The target was the ribosome-associated translation inhibitor RaiA from a Candidatus Saccharibacteria bacterium.

Target sequence: MMRLTIDRLHVEADPKTTSYIEEKIGKLDHLLSRHARRSAHAEVKLKAGPGRGKKQFTCEVIIHLPGEVVTTNQTAESPSAAVDLAEAKLKNQLKKYKDKHILARRHRLWRRVRRLRS

Starting minibinder sequence: SEKIKELKALLKELEEVVWLEDDEGKAADYLIKKFKEKYEELGLGQFAKQAEAVDAAVEAYRANPKYAEAVIDQVLIAIMYIISALEDEEQ

Co-folded model of the target and the binder:
């Protein structure tokens, strides 16, 4: 199961927001391979920024995976909206990570097949 | 080309299972079952040597669960070998 660390900057500690981050970002580990899931670590930082007019919230996420790091930085008018945007971006990036690793395994095995057919 | 299409679809399905399944033994068991079912369904008897290589890997895996990943690889190799061989026959 993926380890999750949550930090806040200028955002009040709120159990509802914490649970939302755990639900949205923490559950992304179901898109990971069994091997990646055991070593994965997600770092989430939720920030409130000074802005004239509307309040802005930034959700920064770093997911440490075997062989690479996946990151996103999304800004919205509420904490939950920023988390939603980050989740959507991370889903796409994790799908690309999956595709790359499936193809890498297939390429490794193709070398063995070519040798067997020679 | 129908055998090739079905085998390519199987390969994609099994790669997904390998990616997602938390338990190597469950993944291995699923791959072995699906390969043997498809092998019979498509009448792939001309590839008996490849099926025998899978059976040998299965025997080792049944004797020692540490070989789960090895039998997974052997099933995928057999499928890829058969696809390659069938594609060459069409040329």
């Amino acid at each position: 199961m993926m380890r999750l660390t949550i930090d806040r900057l200028h955002v009040e500690a709120d159990p509802k927001t914490t649970s939302y981050i755990e639900e949205k970002i923490g559950k992304l580990d179901h898109l990971l391979s069994r091997h990646a899931r055991r070593s994965a670590h997600a770092e989430v930082k939720l920030k409130a920024g000074p802005g004239r007019g509307k309040k802005q919230f930034t959700c920064e996420v770093i997911i440490h995976l075997p062989g690479e790091v996946v990151t996103t930085n999304q800004t919205a008018e509420s904490p939950s909206a920023a988390v939603d945007l980050a989740e959507a971006k991370l889903k796409n990036q994790l799908k690309k990570y999956k595709d790359k690793h499936i193809l890498a395994r297939r390429h490794r095995l193709w070398r063995r097949v070519r040798r067997l057919r020679s | 080309s129908e055998k090739i299409k079905e085998l390519k679809a199987l390969l994609k399905e099994l790669e997904e299972v390998v990616w997602l399944e938390d338990d190597e033994g469950k993944a291995a068991d699923y791959l072995i079952k699906k390969f043997k079912e498809k092998y019979e369904e498509l009448g792939l008897g001309q590839f008996a040597k490849q099926a025998e290589a899978v059976d040998a890997a299965v025997e080792a895996y049944r004797a020692n669960p540490k070989y789960a990943e090895a039998v997974i690889d052997q099933v995928l190799i057999a499928i890829m070998y058969i696809i390659s061989a069938l594609e060459d026959e069409e040329q």

All structures and binding outcomes described here were computed rather than measured.

The first mutant carried p.Lys12Gln and p.Leu20Asp. In the starting binder, which served as the initial working design, Lys12 had no persistent target contact, and the Leu20 backbone hydrogen-bonded to target Arg37. The binder with these mutations was predicted to roughly match the working design, and neither was retained. Gln12 made no lasting contact. Asp20 formed a salt bridge with target Lys98, but the bonds to target Arg37 from position 20 and Arg34 from Val18, Trp19 and Glu24 were lost, possibly cancelling the gain.

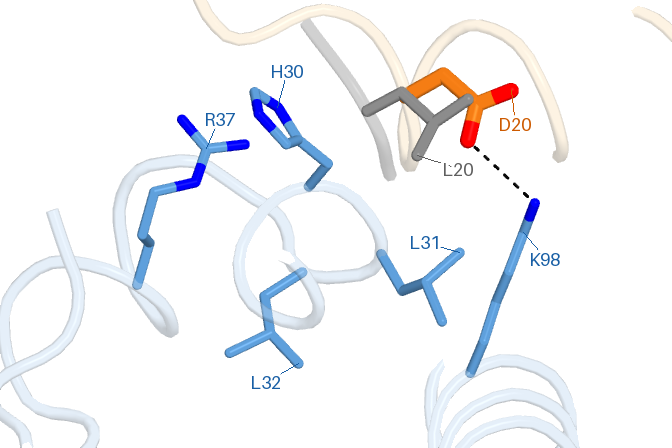
The p.Leu20Asp site with target Leu31, Arg37 and Lys98, showing the old side chain in gray, the new one in orange and target residues in blue. Dashes in these pictures mark polar contacts in a single prediction; the discussion ignores those that don't recur across predictions.

The next mutant combined p.Val18Ala, p.Leu20Phe and p.Asp22Pro. The Val18 and Leu20 backbones had bonded to target Arg34 and Arg37, respectively, while loop residue Asp22 lay against Arg34 and paired with Arg37. Against the working design, this variant approximately tied on predicted affinity and was set aside. Ala18 kept its backbone bond, and Phe20 packed against target Leu31 and Lys98. Pro22 only grazed the arginines, and binder Glu24 lost its bridge to Arg34, so added packing may have balanced lost electrostatic attraction.

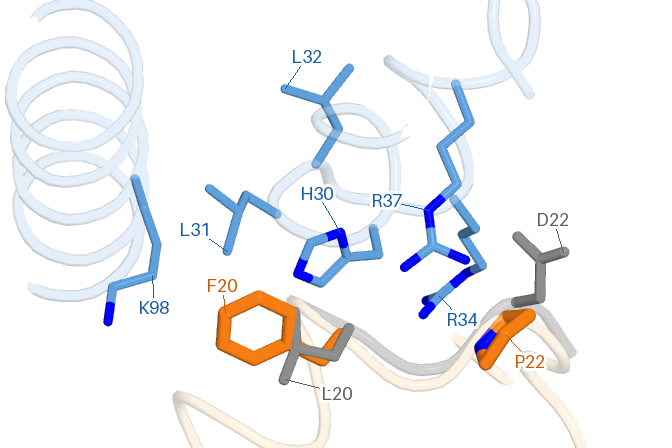
The p.Leu20Phe and p.Asp22Pro sites with target Leu31, Arg34, Arg37 and Lys98.

The mutations p.Trp19Asn, p.Glu21Tyr and p.Met80Ile were introduced together. Trp19, on helix 1, had nestled among target Leu32, Ser33, Tyr97, Lys98 and His101 and bonded to the Leu31 and Arg34 backbones. Glu21 had brushed target Arg34, and Met80, on helix 4, had covered target Leu109, Trp110 and Val113. The binder bearing these mutations underperformed the working design in the prediction and was discarded. Tyr21 and Ile80 preserved their predecessors' contacts. Asn19 reached target Ile102 but lost Leu31, Leu32, Tyr97 and His101, suggesting that a small polar side chain filled this site poorly.

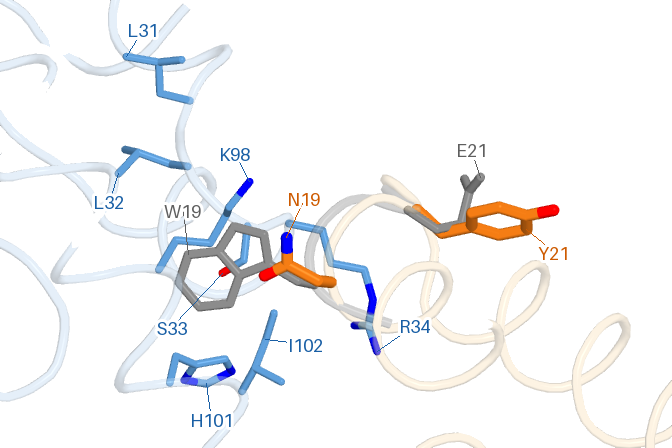
The p.Trp19Asn and p.Glu21Tyr sites with target Leu31 to Arg34, Lys98, His101 and Ile102.

Another mutant paired p.Leu11Asp with p.Asp22Glu. Leu11 had made marginal contact with target Arg106, and Asp22 had bridged to target Arg37. The binder with this pair was predicted to underperform the working design and was not kept. Asp11 gained a salt bridge to Arg106, while Glu22 stayed against target Arg34 but lost Arg37. Placing a carboxylate where leucine may have supported the binder's helices could have cost more than the new bridge supplied, although the mutations were not separated.

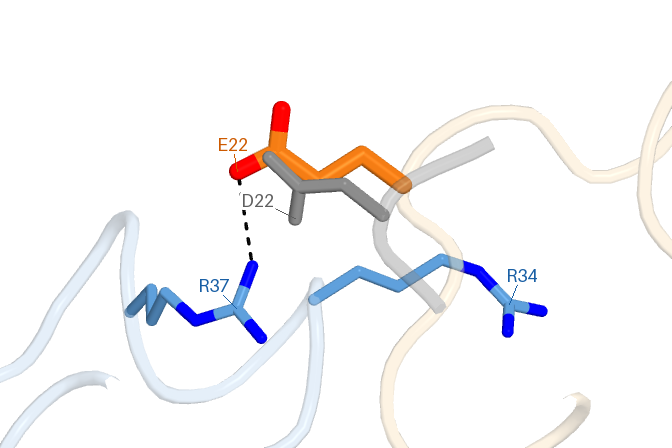
The p.Asp22Glu site with target Arg34 and Arg37.

The p.Asp22Glu mutation was then combined with p.Val18Ala, altering the loop's link to target Arg37 and a residue whose backbone had bonded to target Arg34. Against the working design, the variant was about level on predicted affinity and was not adopted. Glu22 now bridged to Arg37 and made a backbone bond with Arg34, while Ala18 only skimmed target Arg105. The backbone bonds from binder positions 18 to 20 disappeared. Glutamate thus seemed tolerable at position 22, pointing toward Asp11 as the earlier liability.

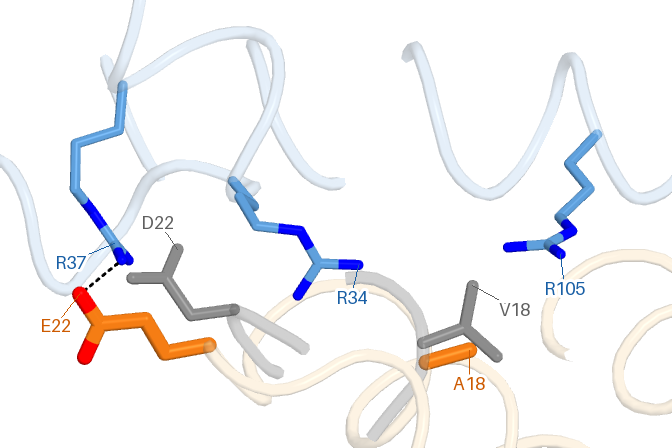
The p.Asp22Glu and p.Val18Ala sites with target Arg34, Arg37 and Arg105.

A triple mutant carried p.Asp22His, p.Ile77Leu and p.Met80Asn. Asp22 had paired with target Arg37, Ile77 had rested on target Leu109 and Arg112, and Met80 had covered target Leu109, Trp110 and Val113. The binder bearing these changes was modelled to perform much like the working design, which stayed in place. His22 hydrogen-bonded to Arg37 and the target Leu32 backbone, Leu77 additionally reached target Leu116, and binder Asp73 gained a bridge to Arg112. These gains may have offset the minimal packing of Asn80 and lost backbone bonds at positions 18 to 20.

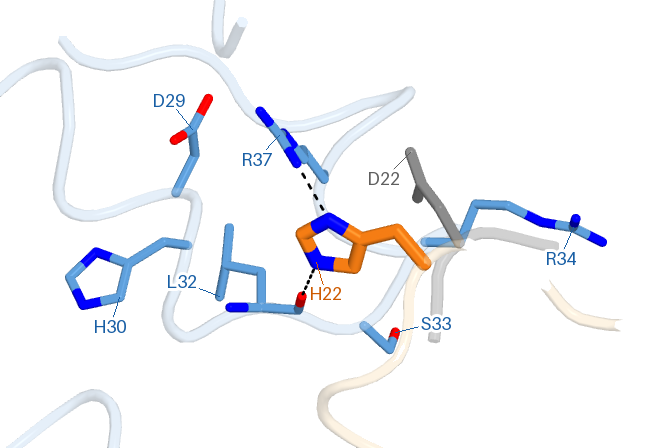
The p.Asp22His site with target Leu32, Arg34 and Arg37.

The following mutant comprised p.Glu15Trp, p.Trp19Tyr and p.Tyr81Phe. Glu15 had contacted target Ile102 and paired with Arg106, Trp19 had lain between the target's Leu32 loop and Lys98 helix, and Tyr81 had rested on target Leu116 and Arg117. The binder with these mutations was predicted to fall short of the working design and was dropped. Trp15 spread across target Ile102, Arg105, Arg106 and Leu109, Tyr19 contacted Leu32, Ser33, Lys98 and Ile102, and Phe81 kept the existing contacts. Salt bridges to Arg106 and, from binder Glu69, to Arg105 disappeared, but the contacts did not single out a cause.

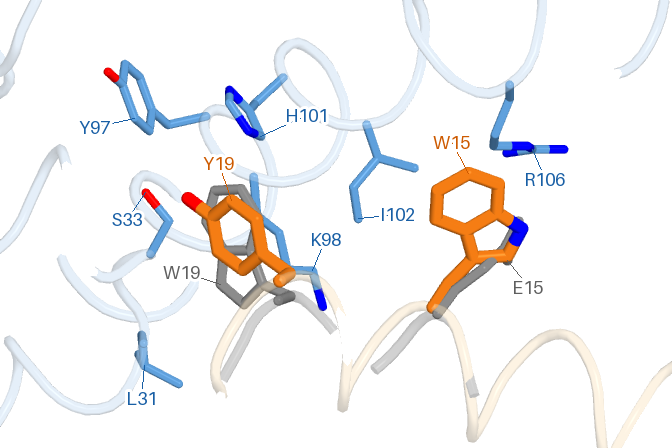
The p.Trp19Tyr and p.Glu15Trp sites with target Ser33, Lys98, Ile102 and Arg106.

Helix 4 next received p.Asp73Val, p.Gln74Arg and p.Met80Ala. Asp73 had bridged to target Arg105 and Arg108 and contacted Leu109, Gln74 had grazed target Arg112, and Met80 had covered the hydrophobic patch around target Trp110. Against the working design, this variant lost heavily on predicted affinity and was rejected. Val73 formed no bridges, Arg74 placed a positive charge beside Arg112, and Ala80 no longer reached target Val113. Because reduced packing at position 80 had been tolerated before, the less favorable charge facing this arginine-rich helix was the likelier explanation.

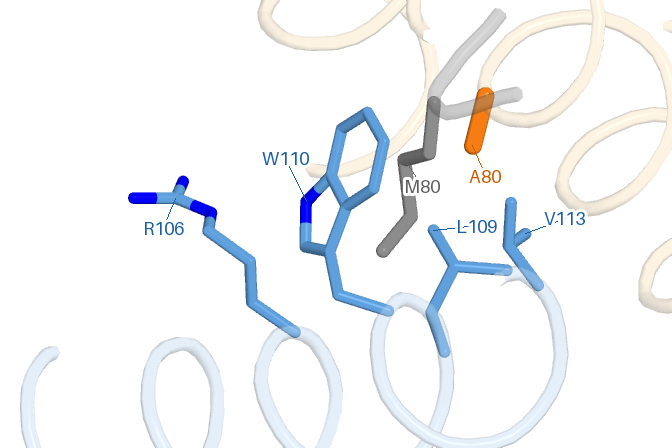
The p.Met80Ala site with target Leu109, Trp110 and Val113.

A further mutant contained p.Lys12Ala, p.Ile72Val and p.Tyr81His. Lys12 had lacked a stable partner, Ile72 had brushed target Arg105, and Tyr81 had lain on target Leu116 and Arg117. The binder bearing these mutations was predicted to perform about like the working design and was not carried forward. Ala12 and Val72 remained peripheral, while His81 kept Arg117 and exchanged Leu116 for target Val113. The smaller ring apparently provided comparable packing.

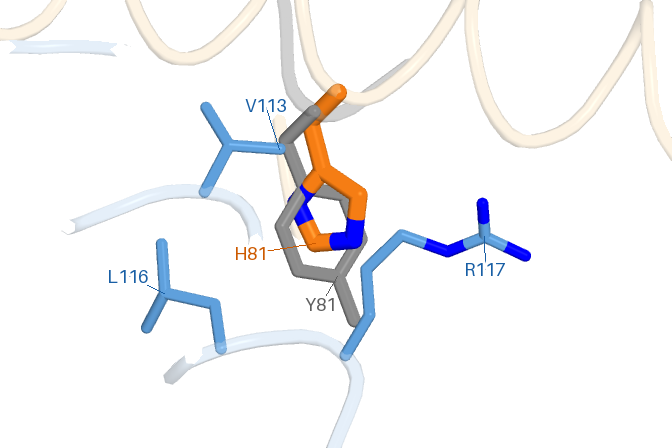
The p.Tyr81His site with target Val113, Leu116 and Arg117.

The mutations p.Asp73Trp and p.Ile77Tyr were tested as a pair. Asp73 had bridged to target Arg105 and Arg108, Ile77 had contacted target Arg112, and both had touched Leu109. The binder with this pair was predicted to underperform the working design by a wide margin and was discarded. No reliable binding geometry emerged, so new contacts could not be assigned. Bulky rings on adjacent helical turns may have crowded the interface while removing a well-placed negative charge.

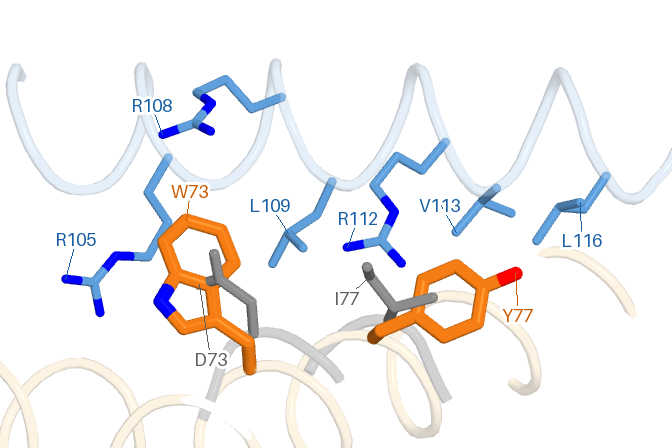
The p.Ile77Tyr and p.Asp73Trp sites with target Arg105, Arg108, Leu109 and Arg112.

The next combination was p.Val18Ala, p.Trp19Tyr and p.Tyr61Pro. Val18 had made a backbone bond to target Arg34, Trp19 had occupied the site bounded by target Leu32, Tyr97 and His101, and loop residue Tyr61 had no consistent target contact. Against the working design, the variant won on predicted affinity and replaced it. Tyr19 packed against target Leu32, Ser33, Lys98, His101 and Ile102, Ala18 grazed Arg105, and Pro61 stayed off the interface. Binder Leu20 and Ile77 gained target Leu31 and Val113, respectively, although Glu69 lost its bridge to Arg105. Better seating of the helices or a stiffer loop may have helped, but no mutation was isolated, and Tyr19 had also appeared in a mutant predicted to be weaker.

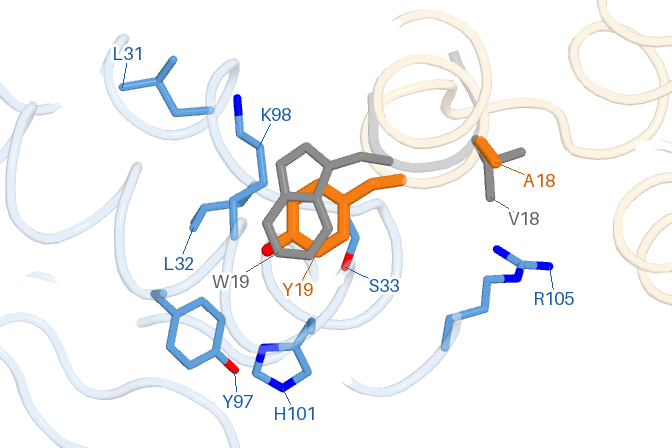
The p.Trp19Tyr and p.Val18Ala sites with target Leu32, Ser33, Lys98, His101 and Arg105.

On this background, p.Glu24Tyr was paired with p.Ile72Leu. Glu24, on helix 2, had packed against and bridged to target Arg34, while Ile72 had scarcely reached target Arg105. The binder bearing these mutations performed much like the working design in the prediction and was not retained. Tyr24 had no sustained target contact, and Leu72 remained marginal, suggesting that the Glu24 salt bridge contributed little.

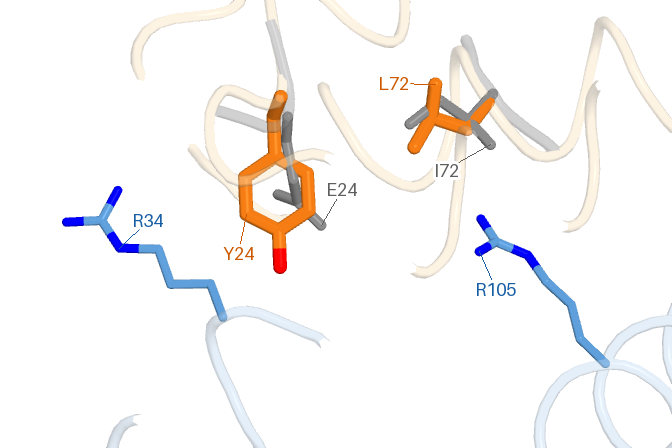
The p.Glu24Tyr and p.Ile72Leu sites with target Arg34 and Arg105.

Helix 1 was then altered by p.Glu15Arg and p.Leu20Ile. Glu15 had contacted target Ile102 and paired with Arg106, and Leu20 had rested on target Leu31. The binder with these mutations was predicted to fall far below the working design and was rejected. Ile20 kept the Leu31 contact. Arg15 still touched Ile102 but brought its positive charge against Arg106, making repulsion in place of attraction the probable cause.

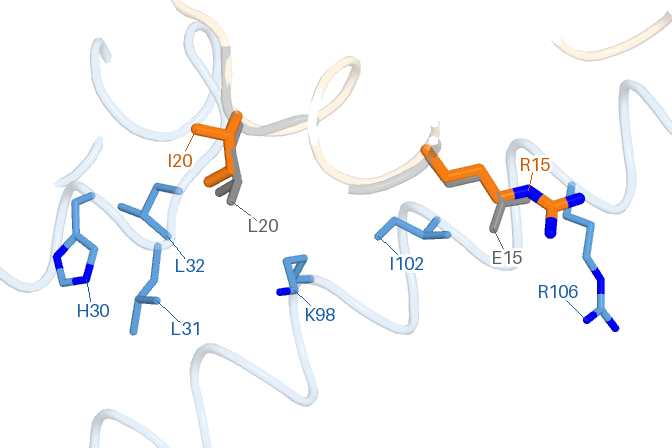
The p.Leu20Ile and p.Glu15Arg sites with target Leu31, Ile102 and Arg106.

Another mutant combined p.Glu15Tyr, p.Leu20Tyr and p.Leu76Ile, replacing residues that had contacted target Ile102 and Arg106, Leu31, and Leu109, respectively. Against the working design, the variant roughly tied on predicted affinity and was set aside. Tyr15 lay against Ile102, Arg105 and Arg106 without a salt bridge, and Ile76 kept Leu109. Tyr20 added packing on target Lys98 and a backbone bond to Arg37, although binder Tyr19 lost target Leu32. Aromatic packing may have compensated for the missing charge pair.

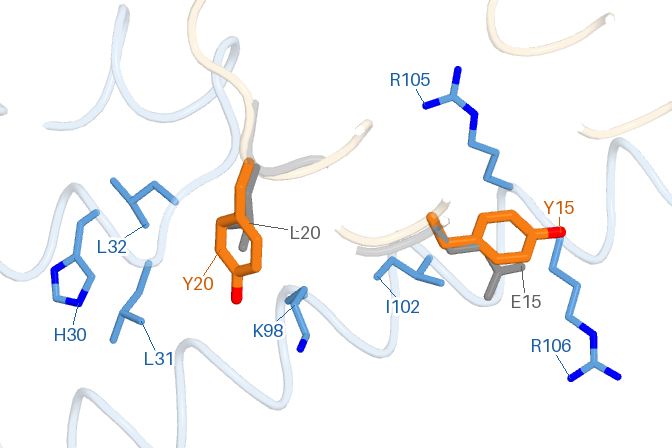
The p.Leu20Tyr and p.Glu15Tyr sites with target Leu31, Lys98, Ile102, Arg105 and Arg106.

The mutations p.Leu20Phe and p.Glu24Pro were examined together. Leu20 had touched target Leu31, and Glu24 had packed against and bridged to target Arg34. The binder bearing this pair was predicted to outperform the working design and took its place. Phe20 packed against target Leu31, Leu32 and Lys98 and made a backbone bond to Arg37, while Pro24 rested on Arg34. The binder backbones at Ala18, Tyr19 and Glu21 gained bonds to Arg34, though Tyr19 lost target His101. The ring may have filled its site better while proline steadied the adjoining loop. Phe20 had earlier featured in a tie, so neither mutation could be credited alone.

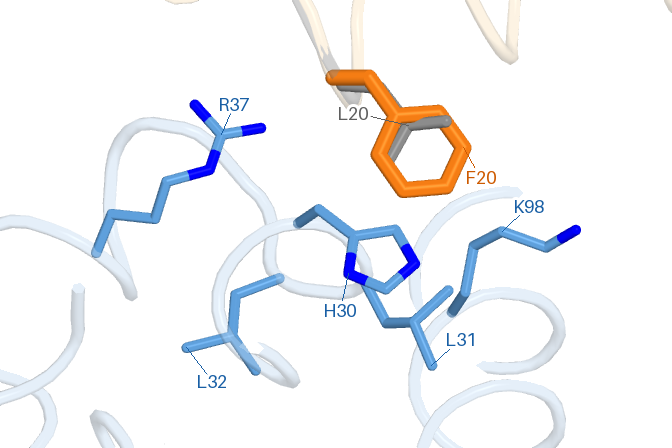
The p.Leu20Phe site with target Leu31, Leu32, Arg37 and Lys98.

A subsequent mutant carried p.Glu15Ile, p.Phe20Val and p.Tyr81Asp. Glu15 had paired with target Arg106, Phe20 had covered target Leu31, Leu32 and Lys98, and Tyr81 had lain on target Leu116 and Arg117. The binder with these mutations was predicted to underperform the working design substantially and was dropped. Ile15 touched target Ile102, Arg105 and Arg106 without a salt bridge, and Val20 kept only the backbone bond to Arg37. Asp81 bridged to Arg117 but lost Leu116, and binder Ser84 lost target Trp110. The new charge pair probably could not offset these combined losses.

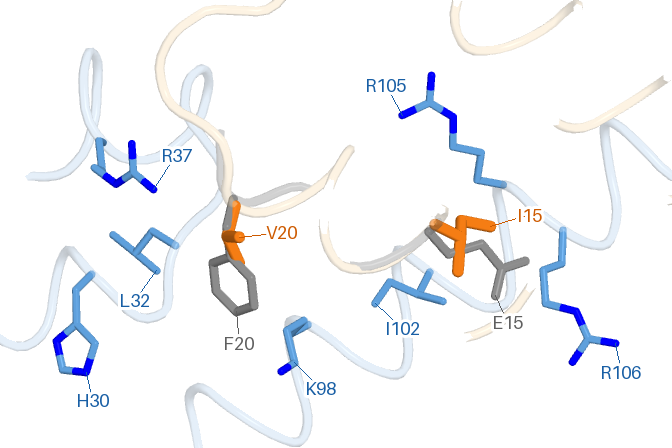
The p.Phe20Val and p.Glu15Ile sites with target Leu32, Arg37, Lys98, Ile102 and Arg106.

The best design overall carried p.Val18Ala, p.Trp19Tyr, p.Leu20Phe, p.Glu24Pro and p.Tyr61Pro. It was predicted to bind far better than the starting binder, with a confidently modelled interface.

Final sequence: SEKIKELKALLKELEEVAYFEDDPGKAADYLIKKFKEKYEELGLGQFAKQAEAVDAAVEAPRANPKYAEAVIDQVLIAIMYIISALEDEEQ

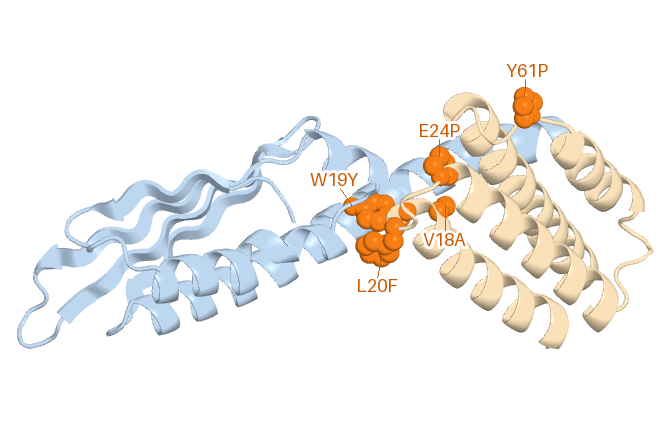
The final complex, with the target in pale blue, the binder in pale orange and side chains that differ from the start as orange spheres.

Taken together, the predictions favored hydrophobic packing flanked by acidic side chains against this strongly basic surface. On binder helix 1, they favored aromatic residues at positions 19 and 20, lying among target Leu31, Leu32, Ser33, Lys98 and Ile102, with nearby backbone groups bonding to Arg34 and Arg37. On helix 4, Leu76, Ile77, Met80 and Tyr81 covered target Leu109, Trp110, Val113 and Leu116, with some latitude for substitution. Around these patches, binder Glu15 paired with target Arg106, Glu16 with Lys98, Asp22 with Arg37, Glu69 with Arg34 and Arg105, Asp73 with Arg105, and Asp88 with Arg117. Positions 22 and 24 did not appear to need a charge, and the best design had prolines at 24 and 61.

The predictions disfavored mutants with arginine at position 15 or 74, a small polar residue at 19, aspartate at 11, or bulky rings at both 73 and 77. Both mutants lacking Asp73 were predicted to be much weaker, as was the one that shrank the rings at 20 and 81 while removing Glu15. Because mutations were always combined, these preferences remained inferences, but they argued for keeping positive charge away from the target's arginines and against giving up packing merely to add a salt bridge.